# Replacements at a Nanobody Interface with a Helicobacter bilis CHC2 Zinc Finger

Phe59 was the most distinctive residue of this site: an aromatic side chain in a loop of the target, close in sequence to Cys58 and Cys61. The target was a zinc finger CHC2-type domain-containing protein from *Helicobacter bilis*, and such domains are best known from bacterial DNA primases. Around Phe59 lay a strand bearing Leu55, Trp56 and Tyr57, a neighboring strand with Thr48 and Asn50, and a loop with the positively charged Lys44.

Target sequence: MIPKERIQEVKDKDLVNVCERLGIELQKNGRNYVAICPFHIENKASFTINTQKNLWYCFGCGEGGDTIKLYMKMKNVNFVKAIDELSTLA

The binder was a nanobody, numbered here sequentially along its chain rather than by an antibody scheme.

Starting binder sequence: QVQLVESGGGLVQPGGSLRLSCVDSRSTLSNSSMNWYRQAPGKERELVAALPSSGSKHYADSVKGRFTISRDNAKNTVYLQMRDLKPEDTAVYYCNLFDEDLWRPGPWGQGTQVTVSS

Modelled complex:
């Protein structure tokens, strides 16, 4: 059973840092960051991090979410395992 | 609470064309990505075209060169022009917005059926 506080702590981890730790190459674009989306094939960066909301969205494939969803998709793991691994990510 | 309403679907022969329309009665399109999705029976819903507020259009590989997304702000309408239609394009087509200020998707409508069959 995962405490709600631990879930929120993981959601609040900085997405820019999480993306960098996952090997996603970010470029600053105004107040946001962009990257080539890791979830579909493209030549144009459409994966976007809204730093004020700490949420991501890809305008090229329509996928989006928080730190947990990003980790689940990147590592192909379930919610519980994603929380576990994100909690230990330095 | 306003839903987007899709129209323009129908039965068409392979190689034919259709233009889908998506109407928003709220005039909120200026800072939203307007997206078209489709869902065939037994398959997951997939994005086929997107028009972010930036104007930088995106298309699924399966429809590139055949589909064109466009927007008419005076009519609060987004269009999906479909050309050279193929049987694999058969699906229910949905429009949906992504709110670029709130960073969240809007609700789904009922969609419009497109059937490509000889």
């Amino acid at each position: 059973m995962i405490p709600k506080e631990r879930i929120q702590e993981v959601k609040d981890k900085d997405l820019v840092n999480v993306c960098e730790r996952l090997g996603i190459e970010l470029q600053k674009n105004g107040r946001n960051y962009v990257a080539i989306c890791p979830f579909h094939i493209e030549n144009k960066a459409s994966f976007t991090i809204n730093t004020q909301k700490n949420l991501w969205y890809c305008f090229g494939c329509g996928e989006g979410g928080d730190t947990i969803k990003l980790y689940m998709k990147m590592k192909n793991v379930n919610f519980v395992k994603a929380i576990d691994e994100l909690s230990t990510l330095a | 609470q306003v839903q987007l309403v899709e129209s323009g679907g129908g039965l068409v022969q392979p190689g034919g064309s259709l233009r889908l329309s998506c109407v928003d009665s709220r005039s909120t399109l200026s800072n939203s990505s307007m997206n078209w999705y489709r869902q065939a029976p037994g398959k997951e819903r997939e994005l086929v075209a997107a028009l972010p507020s930036s104007g930088s259009k995106h298309y699924a590989d399966s429809v590139k060169g055949r589909f064109t997304i466009s927007r008419d702000n005076a009519k609060n309408t987004v269009y999906l022009q479909m050309r050279d239609l193929k049987p694999e394009d058969t699906a229910v087509y949905y429009c949906n917005l992504f709110d670029e200020d709130l960073w969240r998707p809007g609700p789904w409508g009922q969609g419009t059926q497109v059937t490509v069959s000889s």

In the starting design, Ser33 of CDR1, Pro52 and His58 of CDR2, and Phe98, Glu100 and Trp103 of CDR3 all touched target Phe59. Trp103 also spread over Thr48, Asn50, Leu55 and Tyr57. Asn35 of CDR1 hydrogen-bonded to Tyr57, Ser56 of CDR2 did so to Lys44, and framework Leu47 rested against Cys61. All structures and effects described below were calculated by a structure prediction model, and none has been tested by experiment.

## N35Y and F98L

With the replacements N35Y in CDR1 and F98L in CDR3, computed binding went down relative to the starting design, which remained the working design. Asn35 had hydrogen-bonded to target Tyr57; Tyr35 instead lay against Tyr57 and Phe59. Phe98 had touched both of those aromatic residues, whereas Leu98 kept only Tyr57. The modelled pose shifted, and the hydrogen bond from binder Ser56 to target Lys44 disappeared. Leucine's lack of an aromatic ring may have weakened the CDR3 contact, but the two replacements were made together and their effects cannot be separated.

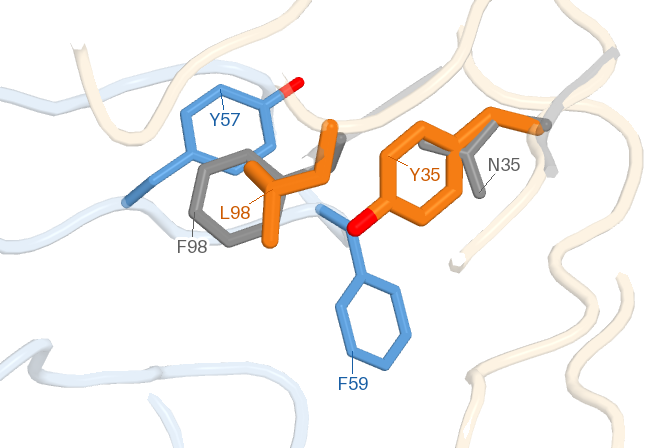
N35Y and F98L near target Tyr57 and Phe59, with the old binder laid onto the new pose; the old side chains are gray, the new ones orange and the target's residues blue. Here and below, any dashes link polar atoms that lie close in one sampled model; the discussion ignores those that don't recur across predictions.

## P52I and W103Y

The mutant combining P52I in CDR2 with W103Y in CDR3 was disfavored by the calculation, and neither replacement was kept. Ile52 still touched target Phe59, as Pro52 had. Tyr103 hydrogen-bonded to Thr48 and lay against Asn50, Leu55, Trp56 and Tyr57, but no longer reached Phe59. Elsewhere, the hydrogen bonds from binder Asn35 to Tyr57 and from Ser56 to Lys44 were lost, although framework Tyr37 gained one to Tyr57. Tyrosine's smaller aromatic surface may have served this broad patch less well than tryptophan's; the share owed to P52I remains unknown.

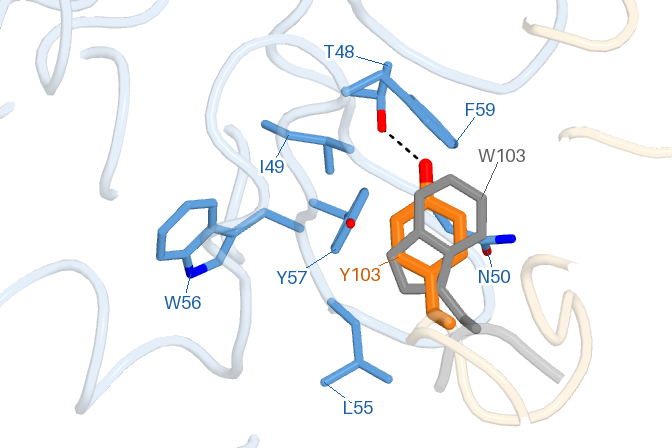
W103Y beside target Thr48, Asn50, Leu55, Trp56, Tyr57 and Phe59.

## F98K

The single replacement F98K, in CDR3, caused a large drop in predicted affinity, and the working design was again unchanged. Phe98 had nestled against the aromatic side chains of target Tyr57 and Phe59. The model could not place Lys98 with any confidence, so no new contact can be described. A plausible reason is that a charged, flexible side chain was a poor substitute for an aromatic one in these largely nonpolar surroundings.

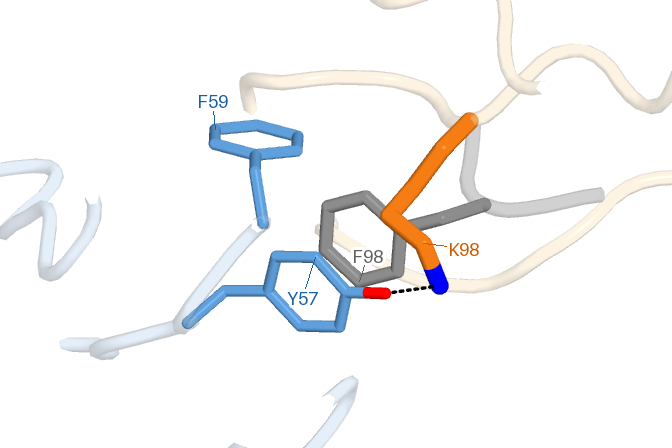
F98K near target Tyr57 and Phe59.

## N35D and S56Y

N35D in CDR1 and S56Y in CDR2, introduced together, sent computed binding sharply down, so both were set aside. In the working design, Asn35 hydrogen-bonded to target Tyr57 and Ser56 to target Lys44. Neither Asp35 nor Tyr56 was positioned reliably by the model, leaving both original interactions without a dependable replacement. The negative charge of aspartate may have been costly beside the aromatic residues, but this pair does not show which replacement did the greater harm.

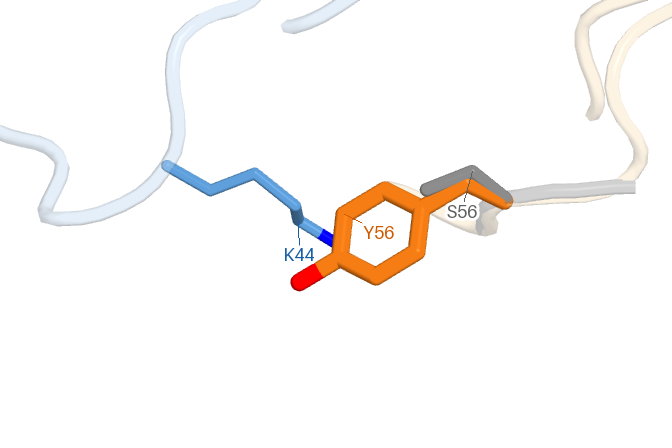
S56Y near target Lys44, with the mutant laid onto the pose of the earlier design.

## N35L

The replacement N35L, made alone in CDR1, increased predicted affinity and became part of the working design. The hydrogen bond from Asn35 to target Tyr57 was gone, but framework Tyr37 now formed one to the same residue. Leu35 itself lay against Phe59, and framework Leu47 extended its contacts to Phe59 and Gly60. There were losses too: Glu100 and Trp103 both let go of Phe59, and Trp103 also left Thr48. The gain probably reflected the better match between a nonpolar side chain and the aromatic Phe59.

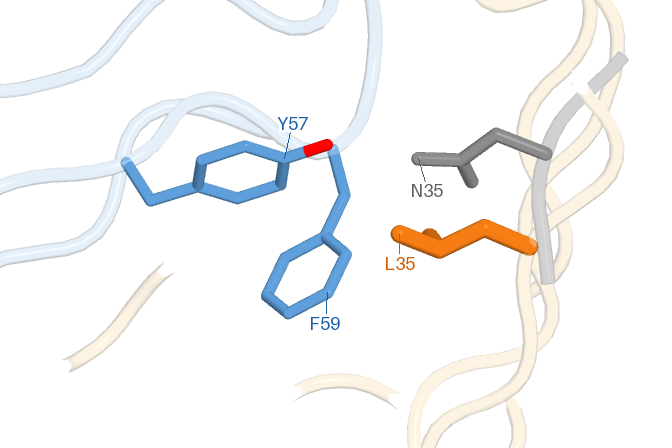
N35L near target Tyr57 and Phe59.

## P105D

In the P105D mutant, altered near the end of CDR3, computed binding fell steeply from that of the new working design, which still carried Leu35. Pro105 had rested against target Tyr57. Asp105 could not be placed confidently, so the model offered no trustworthy substitute for that contact. Exchanging a compact, nonpolar ring for a charged side chain probably suited the aromatic neighbor poorly.

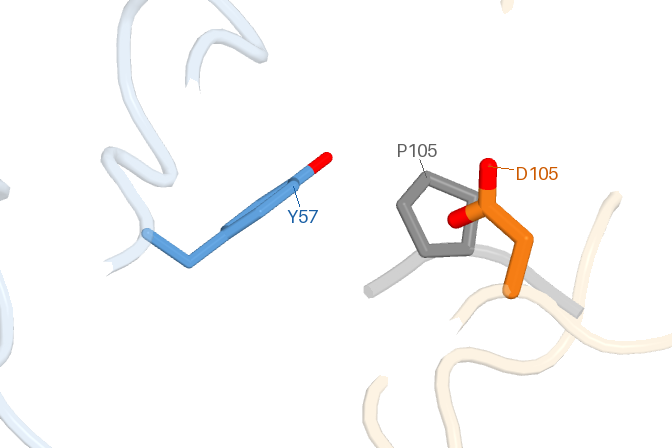
P105D near target Tyr57.

## L35V

L35V, which trimmed the newly adopted CDR1 leucine to valine, was strongly disfavored by the calculation, and Leu35 stayed. The contacts do not explain so large a fall: Val35 still touched target Phe59, just as Leu35 had, and no other change in contact was apparent. Valine is slightly smaller and differently branched, so it may have filled the space beside Phe59 less completely, but this remains a tentative reading.

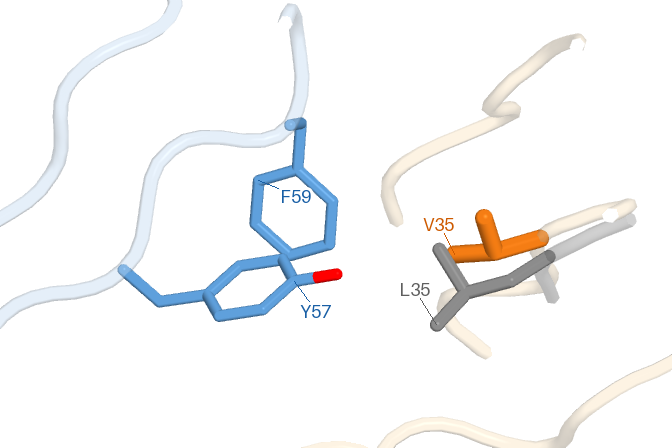
L35V near target Tyr57 and Phe59.

## W103N and P105G

The paired CDR3 replacements W103N and P105G greatly reduced predicted affinity, and the working design kept both original residues. There, Trp103 hydrogen-bonded to target Thr48 and covered parts of Asn50, Leu55, Trp56 and Tyr57, while Pro105 also met Tyr57. The model assigned no dependable position to Asn103 or Gly105. The loss of two nonpolar ring systems from a partly aromatic surface is a likely cause, though the pair alone cannot divide the effect between them.

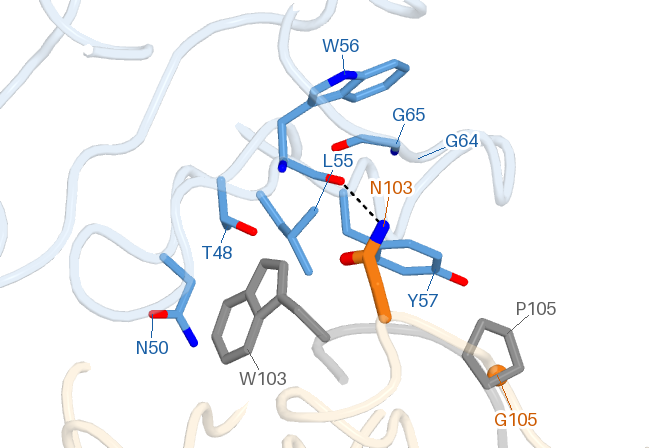
W103N and P105G near target Thr48, Asn50, Leu55, Trp56, Tyr57, Gly64 and Gly65.

## A50L and K57D

When A50L and K57D were introduced together in CDR2, computed binding went down by a wide margin, and neither was carried forward. Ala50 had sat against target Phe59, but the larger Leu50 only grazed it. Lys57 had hydrogen-bonded through its backbone to target Lys44, and Asp57 held no lasting contact with the target. Binder Tyr59 took up a backbone hydrogen bond to Lys44, while the pose moved and Tyr37 exchanged its hydrogen bond to Tyr57 for one to the backbone of Phe59. Leucine's extra bulk at position 50 may have forced the binder away from its earlier placement, but K57D could also have contributed.

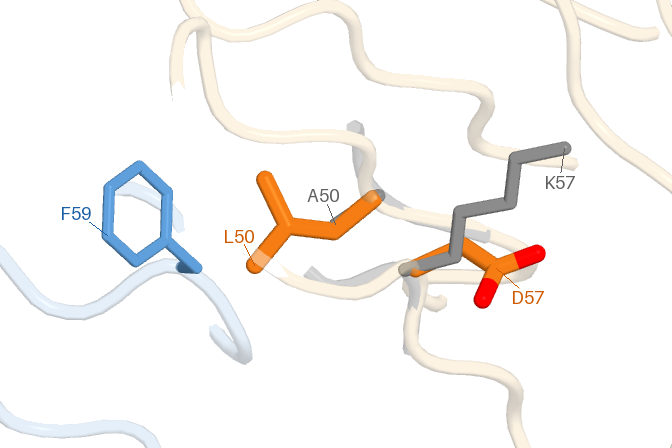
A50L and K57D near target Phe59, with the old binder laid onto the new pose.

## D101W

The mutant with D101W in CDR3 suffered a large decrease in predicted affinity, so Asp101 was retained. This residue had made only a marginal approach to target Lys53, and the model did not settle on a reliable position for Trp101. The slight existing contact cannot account for the size of the effect. One possibility is that the bulky tryptophan was poorly accommodated at this point in the loop.

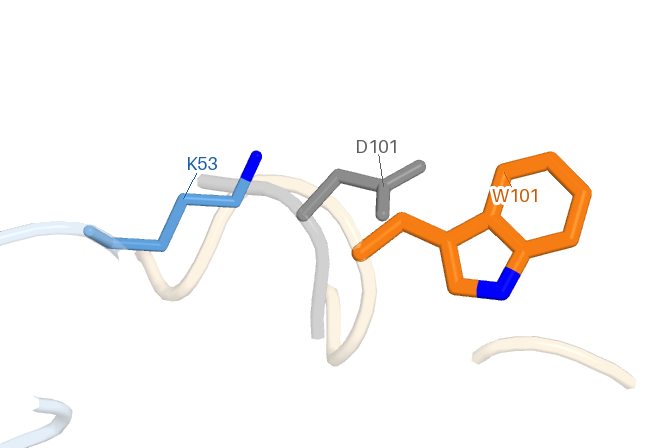
D101W near target Lys53.

## F98Y

F98Y, a replacement that retained the aromatic ring in CDR3 and added a hydroxyl group, was heavily disfavored by the calculation. The working design therefore kept Phe98, which touched target Tyr57 and Phe59. Although tyrosine closely resembles phenylalanine, the model could not fix Tyr98 in a confident position. The added polar group may have been unwelcome in this nonpolar contact, which would also agree with the poor result for lysine here.

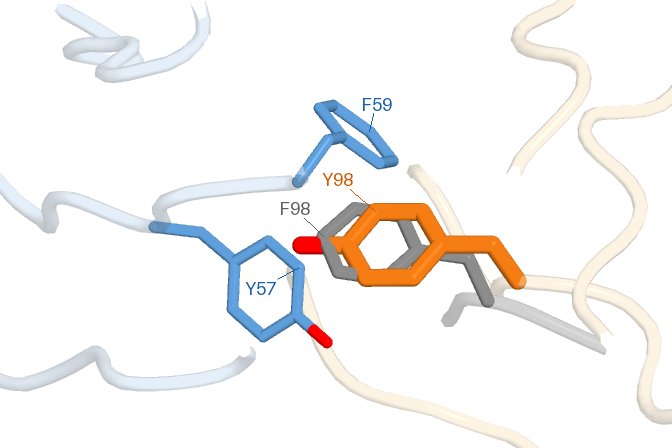
F98Y near target Tyr57 and Phe59.

## W103G

For W103G, which removed the large CDR3 side chain altogether, computed binding dropped severely, and Trp103 was kept. Its hydrogen bond to target Thr48 and its broad contact with Asn50, Leu55, Trp56 and Tyr57 had no reliable counterpart, because the position of Gly103 was itself uncertain. Since this replacement was made alone, it gave clear computational support for a large side chain at position 103. Glycine simply has no side chain with which to cover such a surface.

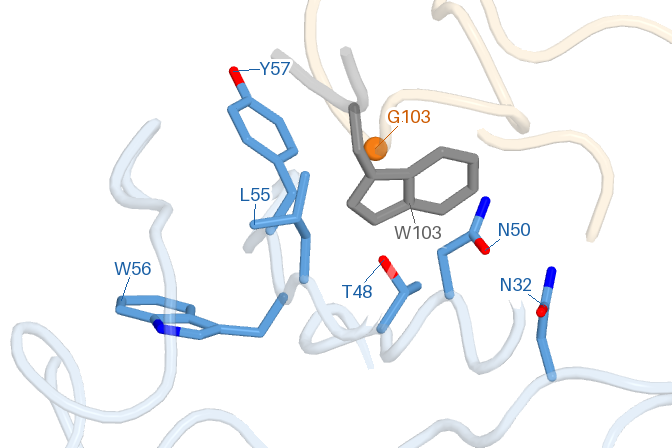
W103G near target Asn32, Thr48, Asn50, Leu55, Trp56 and Tyr57.

## P105S

With P105S in CDR3, predicted affinity decreased greatly, and the working design was left as it stood. Ser105 still touched target Tyr57, so the local contact alone does not explain the result. The modelled pose shifted, however: binder Ser33 lost Phe59, and Leu47 lost Cys61 and Gly62. Tyr37 gained a hydrogen bond to the backbone of Phe59, but binder Lys64 came close to target Lys44. Losing proline's rigid ring may have allowed the loop to settle differently.

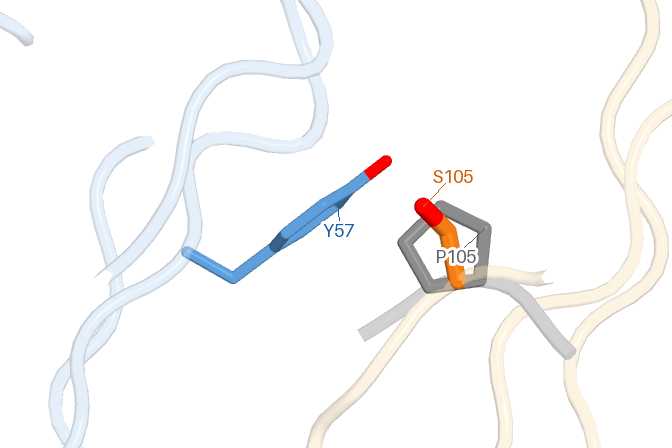
P105S near target Tyr57.

## P105M

P105M placed a longer, flexible but still nonpolar side chain at the same CDR3 position, and it too was strongly disfavored by the calculation. Pro105 therefore remained in the working design, in contact with target Tyr57. Met105 had no confidently predicted position. Nonpolar character alone was evidently not enough in the model, and proline's rigidity may have been what methionine failed to supply.

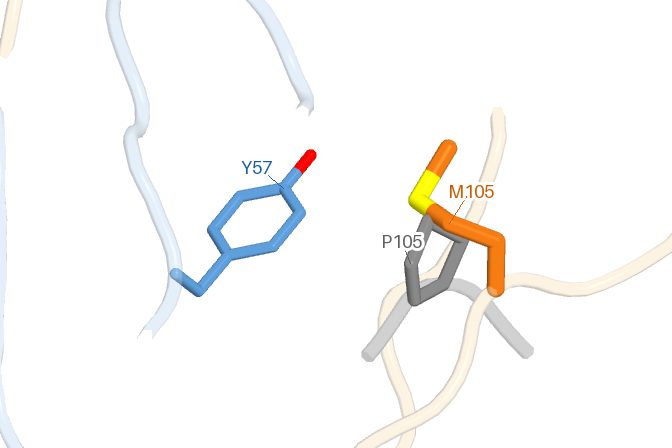
P105M near target Tyr57.

## L35G and R104K

The combination of L35G in CDR1 and R104K in CDR3 brought a steep fall in computed binding, and both original residues were retained. Leu35 had lain against target Phe59, whereas Gly35 kept no stable contact. Arg104 had only skirted Tyr57, and Lys104 made no steady contact either. Leu47 also lost Gly60. The missing nonpolar side chain at position 35 offers a reasonable explanation, but the contribution of R104K was not isolated.

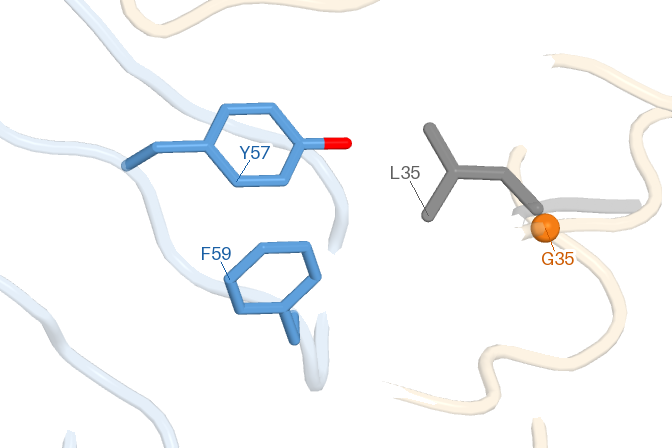
L35G near target Tyr57 and Phe59.

## A50S and P52T

The CDR2 replacements A50S and P52T, made together, were favored by the calculation, and both entered the working design alongside Leu35. Ala50 had touched target Phe59; Ser50 preserved that contact and added a side-chain hydrogen bond to the backbone of Phe59. Thr52 met the Phe59 side chain much as Pro52 had. The new hydrogen bond, offered by a residue still small enough to fit, may account for the gain, although P52T could have shared in it.

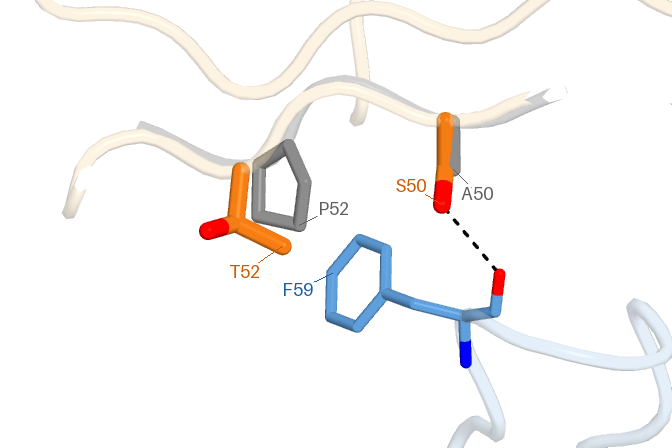
A50S and P52T near target Phe59.

## R104V

R104V, a CDR3 replacement that exchanged a charged side chain for a nonpolar one, lowered predicted affinity by a large amount and was not adopted. Arg104 had made only a slight approach to target Tyr57, and Val104 had no stable contact. Nearby, Trp103 lost its hydrogen bond to Thr48 but still lay against that residue, and Asp101 gained a backbone hydrogen bond to Lys53. These modest changes do not fully explain the fall, though the loss of arginine's charge or length may have disturbed the loop.

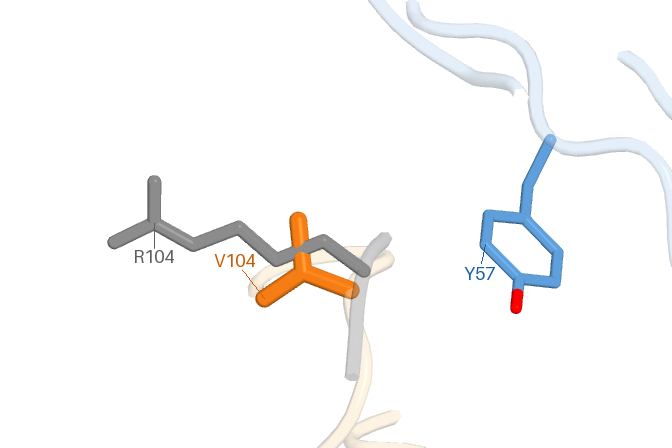
R104V near target Tyr57.

## The final design

The best design overall was the one carrying N35L, A50S and P52T. Its predicted affinity was far higher than that of the starting design, and the model was confident in its interface.

Final binder sequence: QVQLVESGGGLVQPGGSLRLSCVDSRSTLSNSSMLWYRQAPGKERELVASLTSSGSKHYADSVKGRFTISRDNAKNTVYLQMRDLKPEDTAVYYCNLFDEDLWRPGPWGQGTQVTVSS

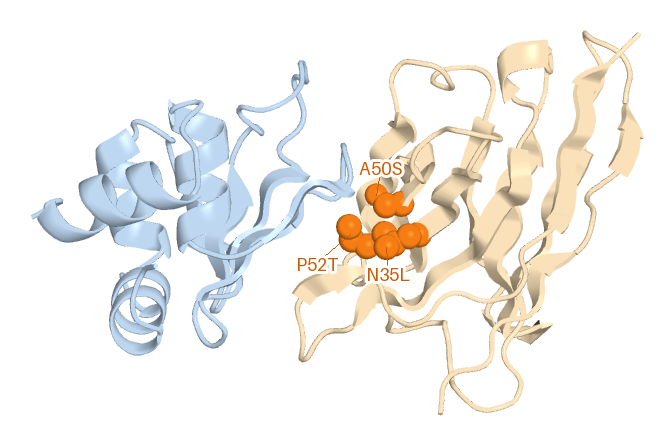
The whole final complex, with the target in pale blue, the binder in pale orange and the side chains that differ from the start as orange spheres.

## What this target wants from a binder

The predictions favor a binder that surrounds target Phe59 with small and nonpolar groups while laying aromatic side chains across the neighboring strands. At position 35, leucine was preferred: valine alone fared much worse, and tyrosine, aspartate and glycine all appeared in losing combinations. At position 50, the side chain should be small. Serine, able to hydrogen-bond to the backbone of Phe59, appeared in a favored pair, and leucine in a strongly disfavored one. Threonine was acceptable at position 52, but its own contribution is unknown.

In CDR3, the predictions favor phenylalanine at position 98, where even tyrosine was costly, and tryptophan at position 103, which reached Thr48, Asn50, Leu55, Trp56 and Tyr57. Proline at position 105 seemed hard to replace beside Tyr57: aspartate, serine and methionine each failed alone in the calculation, and glycine failed alongside W103N. Arg104 and Asp101 are also best left alone, even though their contacts were slight and the reasons are unclear.

Framework Tyr37 and Leu47 supported the final interface through Tyr57 and the Phe59–Gly62 loop, and the backbone of Lys57 hydrogen-bonded to Lys44; the framework pair was never varied, and Lys57 was changed only together with Ala50. What the predictions advise against is charge at position 98 or 105, loss of the large ring at position 103, and extra bulk at position 50, this last with the reservation that it was never tested by itself.